Client: My target is a bacterial 4-hydroxybenzoyl-CoA thioesterase: MTRPAYVHRHRVPFEETNLTGNVYFAHYVRWQGHCRESFLAEHAPQTVAALDDGLALVTVACGMEYLRECRALDDIDIHMSLRHVAGSRVTMDFAYWRAAPGPRELVARGHQTIACMRRDGDRMEPEPVPLELRAALEPYQPVAAVR

The starting binder is a nanobody: EVQLVESGGGLVQPGGSLRLSCAASGRTDSIYYMAWFRQAPGQEREFVAGIRWDRGITLYADSVRGRFTNSRDNSKNTLYLQMNSLRAEDTAVYYCAANTSSRGYRYSRPEYQDYWGQGTLVTVSS

Folding the sequences together gives this model.
């Protein structure tokens, strides 16, 4: 059974590799950001519009586990799944699959927690996850073993 | 320093359509956000739709999303509100508003608006 996920494809450009030819570790975190942004643009456009009305999606934590190296021109399918929503916070899990070249292979795992905040004048306060964003993420939550 | 003039209001049957215009003049290069608000009798002004002037991304109130479309004409400094599938509860005076702050104030809130138009009446009645 495939875990439900939003899939973002990234082809590794030359500039993302280091002296040894593999992807510098920090780029995997940037790819989480790209995946999140693509998801928002496609599935939560009113949430994106709200960024101009004081909404902030603040990254409060992120992490990576590196399993295999990636190289220039690798095609990486980045699977973003919802771990949970708790009040103003969203935690997403990431699985990084090298789809090409060679056999499909898991190369990294990651996670990211964001907090929904709202600016109102000089104040910045936590705000519940926007209903649009919550609804957009719901299909990507893994089904629990017991319902 | 900024003048806003609404037009296009009128009487329309339920299910009908209207297109409102808001022409901006004066120091229009100072506008960061423009928005539509509406006010029904006995009610406070209610946010309808707003747009960041340089990007064209619109935020809509839930009550109008899918029925109303915000758009702009950069060459004429004009904001349009296409209102489709009108309902009796859409009856209100519609106001154009502008915010000239670059600091990301809440343009969906009336108290953050720097300039207001005179309003144009939309009546939805059979």
């Amino acid at each position: 059974m495939t875990r439900p996920a939003y899939v973002h494809r990234h082809r590794v450009p030359f500039e993302e590799t280091n002296l040894t030819g593999n992807v510098y570790f920090a780029h995997y975190v940037r790819w989480q950001g790209h995946c999140r942004e693509s998801f928002l643009a496609e599935h939560a456009p009113q949430t994106v519009a709200a960024l101009d009305d004081g909404l902030a999606l603040v990254t409060v934590a992120c992490g990576m586990e590196y399993l295999r190296e990636c190289r220039a021109l690798d095609d990486i399918d980045i699977h973003m799944s919802l771990r949970h929503v708790a009040g103003s916070r969203v935690t997403m899990d990431f699985a990084y699959w090298r789809a090409a070249p060679g056999p499909r292979e898991l190369v990294a795992r990651g996670h990211q927690t964001i907090a929904c905040m709202r600016r109102d004048g000089d104040r910045m306060e936590p705000e519940p996850v926007p209903l649009e964003l919550r609804a957009a993420l719901e299909p990507y939550q893994p089904v629990a073993a017991v319902r | 320093e900024v003048q806003l003039v609404e037009s296009g209001g009128g009487l329309v049957q339920p299910g009908g359509s209207l297109r409102l215009s808001c022409a901006a003049s004066g120091r229009t290069d100072s506008i960061y956000y423009m928005a539509w608000f509406r006010q029904a009798p006995g009610q406070e002004r209610e946010f309808v739709a707003g747009i960041r002037w340089d990007r064209g991304i619109t935020l809509y109130a839930d009550s109008v999303r899918g029925r109303f479309t915000n758009s702009r004409d950069n060459s004429k400094n004009t904001l349009y509100l296409q209102m489709n599938s009108l309902r009796a509860e859409d009856t209100a005076v519609y106001y154009c508003a502008a915010n000239t702050s670059s600091r990301g104030y809440r343009y969906s809130r009336p108290e953050y608006q720097d300039y207001w138009g005179q309003g144009t009446l939309v009546t939805v009645s059979s």

How does it sit?

Consultant: All structures and outcomes here are computed, not measured, with each effect based on how a structure prediction model rates the interface. Numbering is sequential along each chain, rather than antibody-style.

The binder's CDR2 and nearby framework lie along a target helix, from Gln46 to Asp53. Binder Ile57 and Leu59 cover target Ala49, while Arg52 and Arg65 form salt bridges with target Asp52 and Glu132, respectively. CDR3 surrounds target Asp53 and reaches Asp120 and Gly121.

Client: What does the binder substitution Tyr112→Leu do?

Consultant: Tyr112 hydrogen-bonds to target Asp120 and the Gly121 backbone. The variant is less likely to bind, by the model, and has no reliable pose. Leucine's side chain cannot make those bonds, which probably explains the loss.

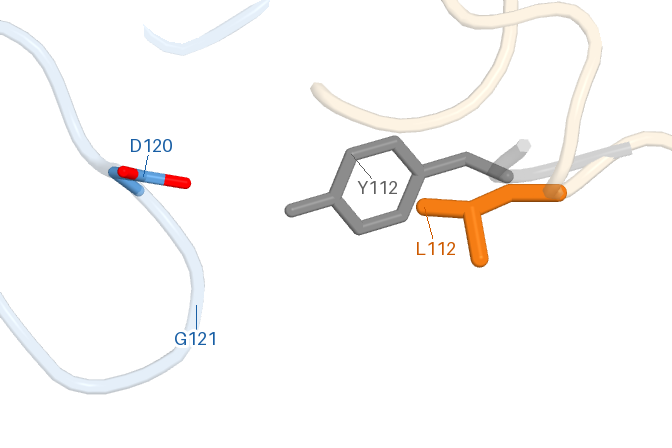
Tyr112→Leu near target Asp120 and Gly121, with the old side chain gray, the new one orange and target residues blue. Here and below, any dashes link polar atoms that lie close in one sampled model; the text counts only contacts that most of the models share.

Client: And Arg52→Tyr, Arg103→Tyr and Tyr107→Arg together?

Consultant: Arg52 pairs with target Asp52, and Arg103 has no steady partner. Tyr107 rests against target Asp52 and Asp53, its backbone bonding to the latter. This variant underperforms badly in silico, with no dependable placement. Losing either the salt bridge or the ring could be responsible.

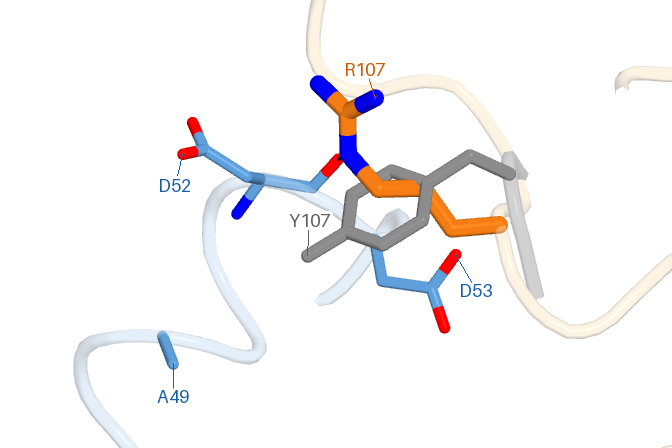
Tyr107→Arg beside target Ala49, Asp52 and Asp53.

Client: What about Tyr107→Leu with Ser108→Tyr?

Consultant: Both original residues hydrogen-bond to target Asp53, Ser108 through backbone and side chain. The pair is predicted to diminish binding sharply. The model cannot place it confidently; a bulky tyrosine may not fit where serine meets the carboxylate.

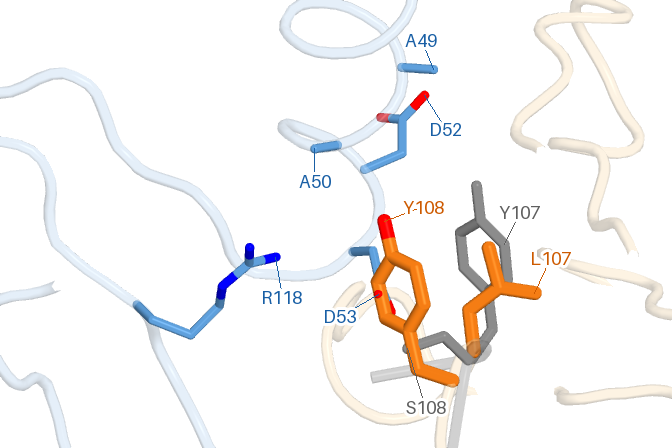
Tyr107→Leu and Ser108→Tyr overlaid on the parent's pose, near target Ala49, Asp52 and Asp53.

Client: How do Arg55→Tyr, Tyr105→Met and Arg106→Lys fare?

Consultant: Arg55 and Tyr105 only graze the helix. Arg106 forms a salt bridge and a hydrogen bond with target Asp53 and lies against Arg118 and Asp120. By the model, the variant is far less likely to bind, and its pose is uncertain. Lysine keeps the charge but lacks arginine's broad, flat tip, one possible cause among these substitutions.

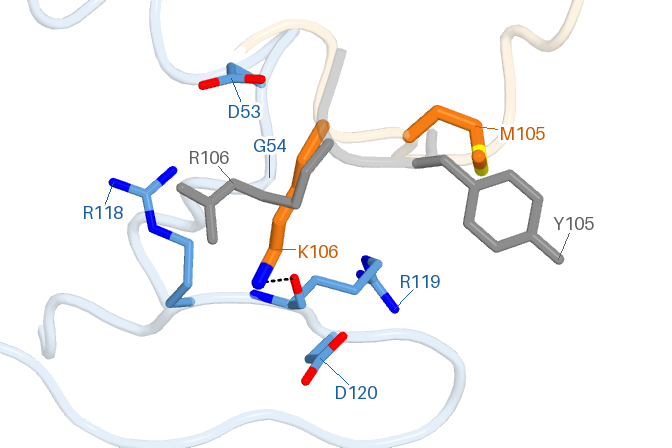
Arg106→Lys and Tyr105→Met near target Asp53, Arg118 and Asp120.

Client: Suppose I combine Tyr33→Arg, Arg103→Glu and Tyr112→Arg?

Consultant: Tyr33 brushes target Asp52, Arg103 has no stable contact, and Tyr112 bonds to target Asp120 and Gly121. Predicted binding is essentially unchanged, so the parent stays. Arg33 bonds to the target Asp52 backbone and Arg112 pairs with Asp120, while Glu103 finds no partner and Arg106 loses its bond to the target Asp53 backbone. Gains and losses may cancel.

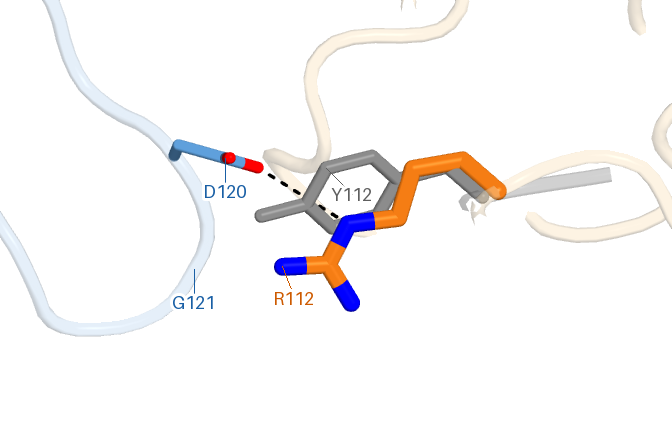
Tyr112→Arg beside target Asp120 and Gly121.

Client: What comes of Arg55→Lys and Leu59→Ile?

Consultant: Arg55 skims target Asp52, and Leu59 nestles against target Ala49, Ala50 and Asp53. The variant heavily underperforms in silico, leaving no trustworthy pose. Isoleucine branches nearer the backbone and may fit that patch poorly, though the lysine could also matter.

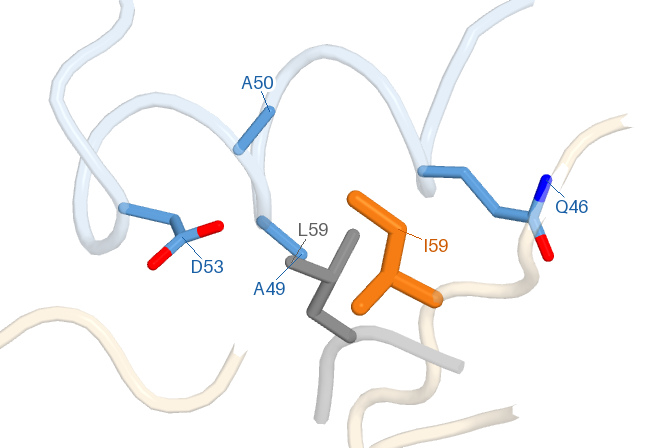
Leu59→Ile near target Gln46, Ala49, Ala50 and Asp53.

Client: And Tyr105→Gly alone?

Consultant: Tyr105 makes only glancing contact with target Asp52 and Asp53. Removing its side chain is predicted to boost binding, and this variant becomes the parent. Gly105 hardly meets the target, and Arg106 and Tyr107 actually lose packing against target Asp53. The contacts don't explain the gain; the loop may settle more easily without the ring.

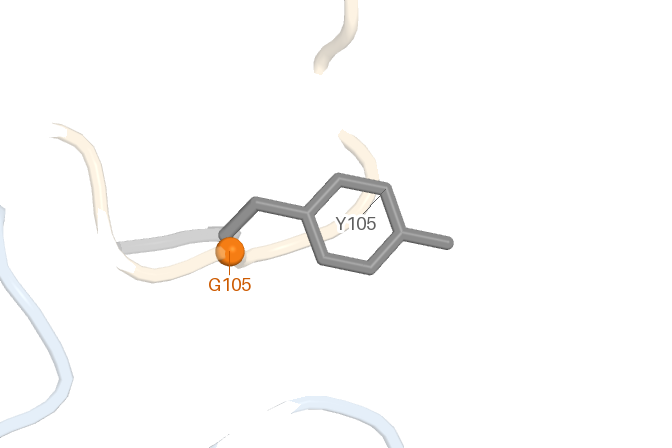
Tyr105→Gly, with no target residue close enough to draw.

Client: What happens with Arg55→Met and Tyr107→His?

Consultant: In this parent, Arg55 forms a salt bridge with target Asp52, while Tyr107 leans on that aspartate and bonds through its backbone to Asp53. Binding becomes much less likely, by the model. No convincing pose emerges, perhaps because methionine is uncharged or histidine offers a smaller, more polar ring.

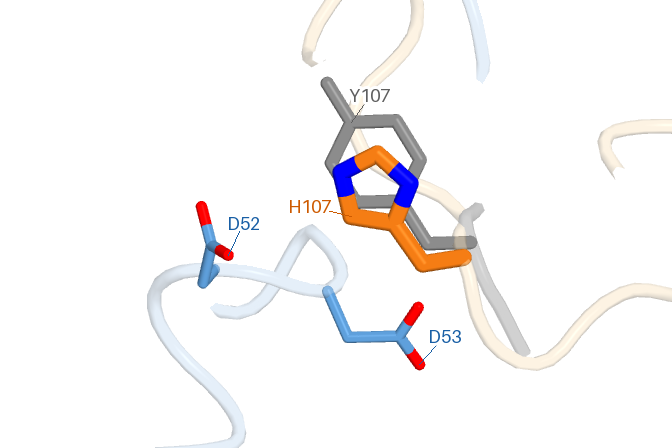
Tyr107→His beside target Asp52 and Asp53.

Client: How about Arg52→Tyr with Leu59→Thr?

Consultant: Arg52 packs and pairs with target Asp52; Leu59 covers target Ala49, Ala50 and Asp53. A steep drop in binding is predicted, with the placement unresolved. The variant gives up both a positive charge and hydrophobic surface, and either might be costly.

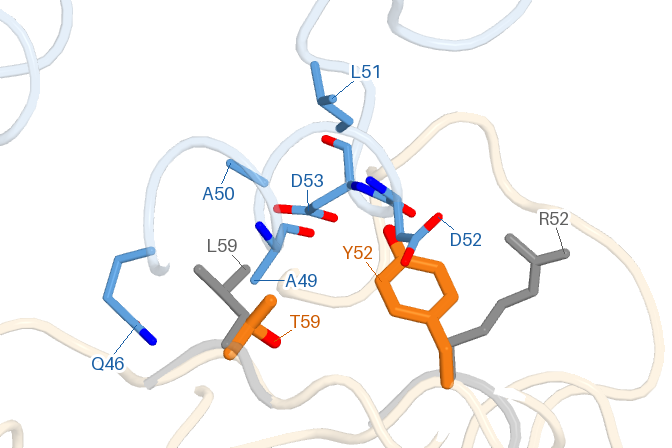
Leu59→Thr and Arg52→Tyr overlaid on the parent's pose, near target Ala49, Ala50, Asp52 and Asp53.

Client: And Arg52→Ser, Leu59→Ile and Ser108→Ala?

Consultant: Arg52 and Leu59 hold those same helix contacts, and Ser108 bonds to target Asp53. In silico, this variant underperforms by a wide margin and has no credible pose. It removes a charge and a hydroxyl from beside the aspartates and reshapes position 59, so no single cause stands out.

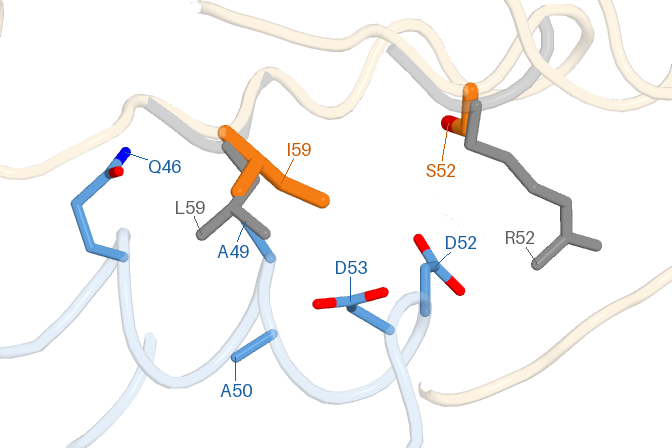
Leu59→Ile and Arg52→Ser overlaid on the parent's pose, near target Ala49, Ala50, Asp52 and Asp53.

Client: What of Gly104→Glu with Tyr112→Lys?

Consultant: Gly104 just reaches target Arg119, and Tyr112 bonds to target Asp120 and Gly121. Together the substitutions are predicted to diminish binding greatly, and the pose is unclear. Glutamate may crowd the loop or repel target Asp120, and lysine may not replace tyrosine's bonds.

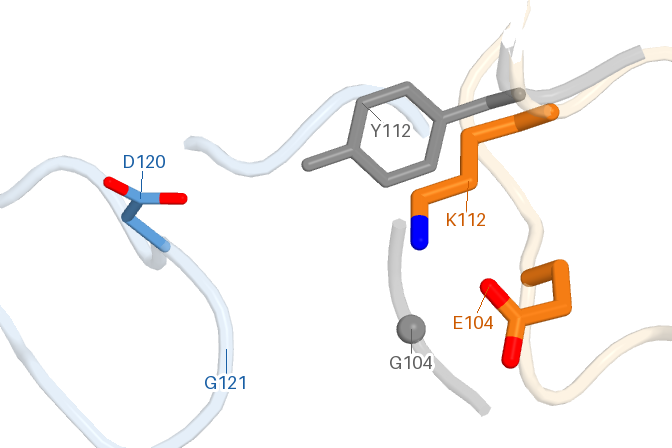
Tyr112→Lys and Gly104→Glu near target Asp120 and Gly121.

Client: Where do Gly105→Ser and Arg106→Phe lead?

Consultant: Gly105 sits at the fringe of the interface, whereas Arg106 pairs with target Asp53 and lies along Arg118 and Asp120. The model makes this variant far less likely to bind and settles on no pose. Phenylalanine ends the like-charge approach to target Arg118, but forfeiting the salt bridge plausibly costs more.

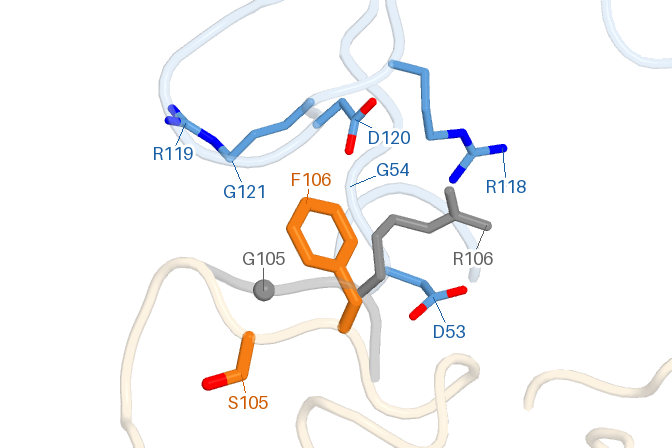
Arg106→Phe and Gly105→Ser near target Asp53, Arg118 and Asp120.

Client: What about Tyr33→Lys and Gly105→Ala?

Consultant: Tyr33 has no steady contact here, and Gly105 only skirts the helix. The variant outperforms the parent in silico and replaces it. Lys33 bonds to the target Asp52 backbone, while Ala105 has no regular partner. Gly104 gains a backbone bond with target Gly121, and Arg106 and Tyr107 regain packing on target Asp53. The lysine's bond, a loop steadied by alanine, or both may help.

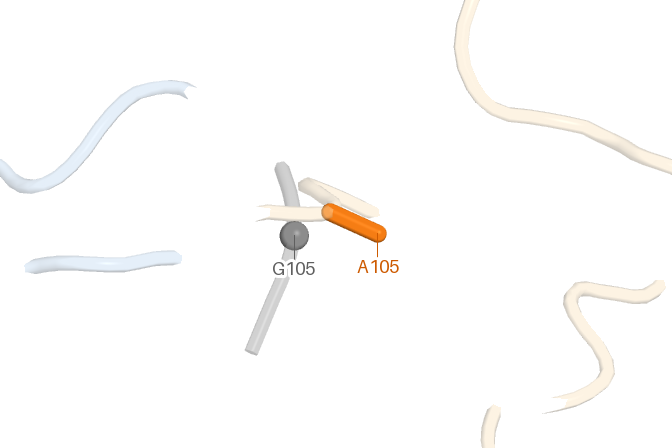
Gly105→Ala, with no target residue near enough to show.

Client: And Arg55→Thr with Tyr107→Asn?

Consultant: Arg55 packs and pairs with target Asp52. Tyr107 covers both helix aspartates and now also bonds to the target Ala49 backbone. Predicted binding diminishes severely. Thr55 loses touch, and Asn107 keeps only the backbone bond to target Asp53. Lys33 gains a salt bridge with target Asp52, but Arg52's packing, Arg65's salt bridge and Gly104's bond disappear. The shorter side chains seem to loosen the wider interface.

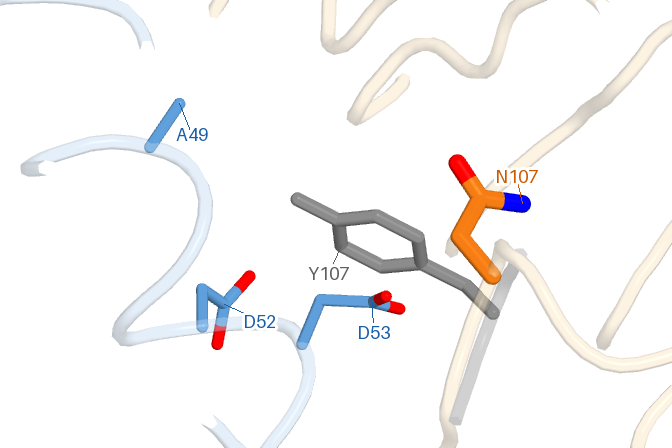
Tyr107→Asn beside target Ala49, Asp52 and Asp53.

Client: What does Tyr112→Asn do by itself?

Consultant: Tyr112 both packs against and bonds to target Asp120 and Gly121. This variant underperforms in silico. Asn112 holds no steady contact, and Gly104 loses its bond to target Gly121. Asparagine is polar but probably too short to reach.

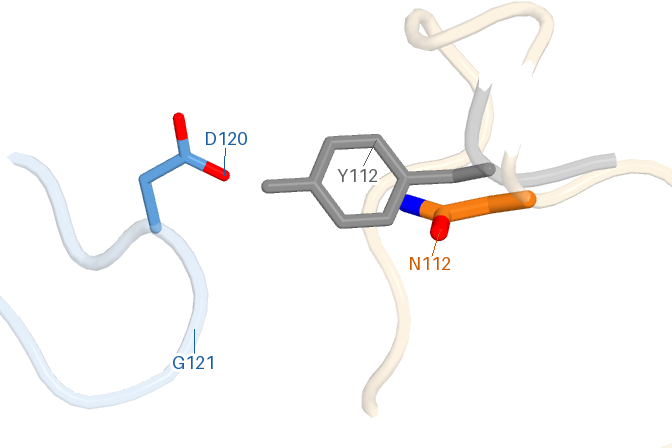
Tyr112→Asn near target Asp120 and Gly121.

Client: How do Asp54→Ser, Tyr107→Phe and Gln113→Asn fare?

Consultant: Binder Asp54 and Gln113 lack steady contacts; Tyr107 lies on the target aspartates and bonds to the backbone of target Ala49. The variant is more likely to bind, by the model, and becomes the parent. Phe107 loses the Ala49 bond but keeps the other contacts, and Ile57 gains packing on target Val48. Ser54 and Asn113 remain without partners. The hydroxyl looks dispensable, and shedding a negative charge near an acidic surface may help, but neither effect is isolated.

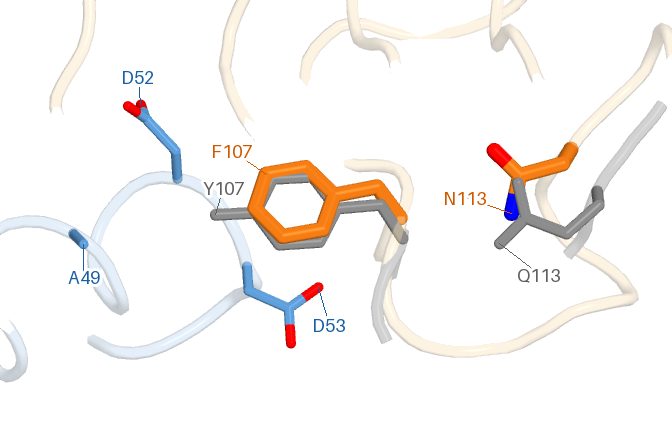
Tyr107→Phe and Gln113→Asn, with target Ala49, Asp52 and Asp53.

Client: What about Ala105→Tyr and Phe107→Tyr?

Consultant: Ala105 grazes target Asp52; Phe107 sits on target Asp52 and Asp53. Restoring both tyrosines is predicted to diminish binding. Tyr107 keeps those contacts and Tyr105 meets target Gly121, but Ile57 leaves target Val48, and Arg106 and Tyr112 each lose a bond to the target backbone. Bulk at 105 may shift the loop, consistent with the earlier glycine result.

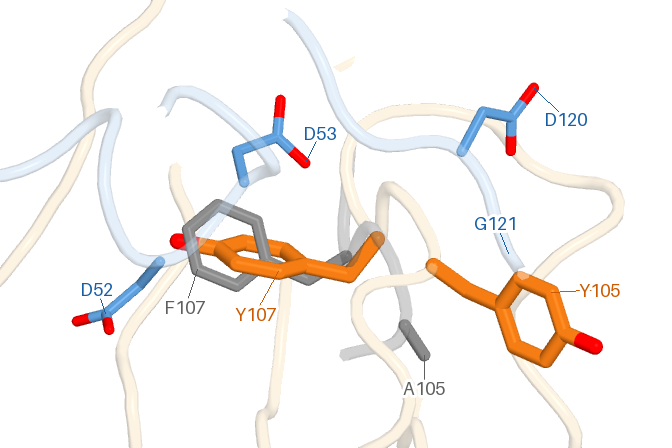
Phe107→Tyr and Ala105→Tyr near target Asp52, Asp53, Asp120 and Gly121.

Client: And Ile57→Val with Phe107→Trp?

Consultant: Ile57 contacts target Val48 and Ala49, and Phe107 spans both helix aspartates. By the model, this variant is much less likely to bind. Val57 reaches only Ala49, Trp107 retains Asp53 but loses Asp52, and Tyr112 stops packing on target Gly121, although Lys33 gains a salt bridge with target Asp52. Valine may be too short, tryptophan too large, or both.

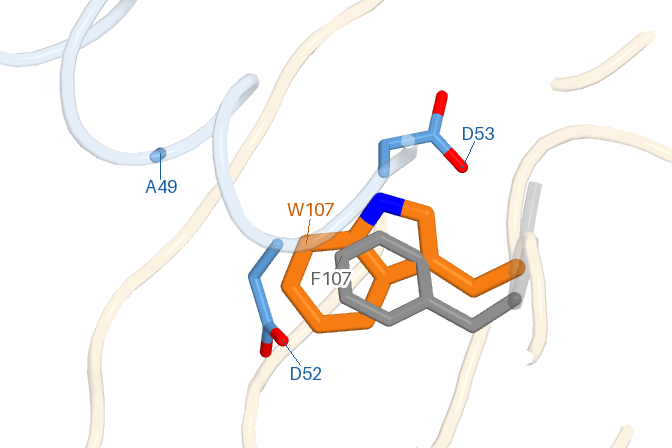
Phe107→Trp beside target Ala49, Asp52 and Asp53.

Client: Which design is best overall?

Consultant: The one carrying Tyr33→Lys, Asp54→Ser, Tyr105→Ala, Tyr107→Phe and Gln113→Asn. It far outperforms the start in silico, though its modelled interface is only moderately confident.

Its sequence is: EVQLVESGGGLVQPGGSLRLSCAASGRTDSIYKMAWFRQAPGQEREFVAGIRWSRGITLYADSVRGRFTNSRDNSKNTLYLQMNSLRAEDTAVYYCAANTSSRGARFSRPEYNDYWGQGTLVTVSS

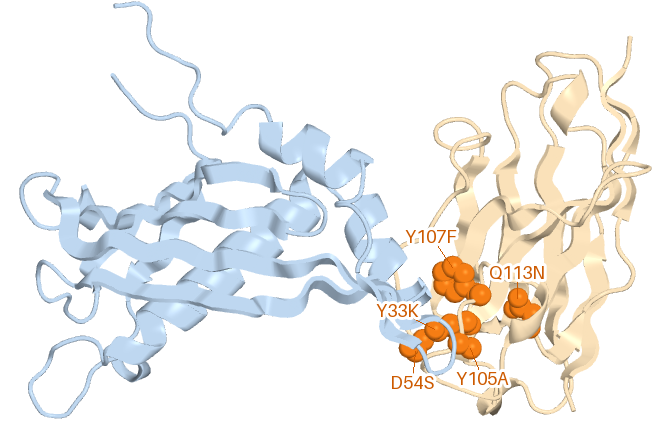
The final complex, with the target pale blue, the binder pale orange and side chains that differ from the start as orange spheres.

Client: So what does this target want from a binder?

Consultant: The predictions favor positive charges and hydrogen-bond donors around target Asp52 and Asp53, supplied by binder Lys33, Arg52, Arg106 and Ser108, with Arg55 also worth keeping. Hydrophobic Ile57 and Leu59 suit the helix's valine and alanines. Backbone bonds from Thr58 and Tyr60 to target Gln46, and Arg65's salt bridge with target Glu132, complete that side.

In CDR3, they favor a small residue at 105 and a six-membered aromatic ring at 107, phenylalanine in the best design. Position 112 needs a long donor that reaches target Asp120: tyrosine, or possibly arginine.

They argue against leucine or asparagine at 112, tyrosine at 105, and replacing the arginines that meet the aspartates. Even conservative swaps at 57, 59 and 106 look risky, though that evidence comes from combined substitutions and is less certain for any one position.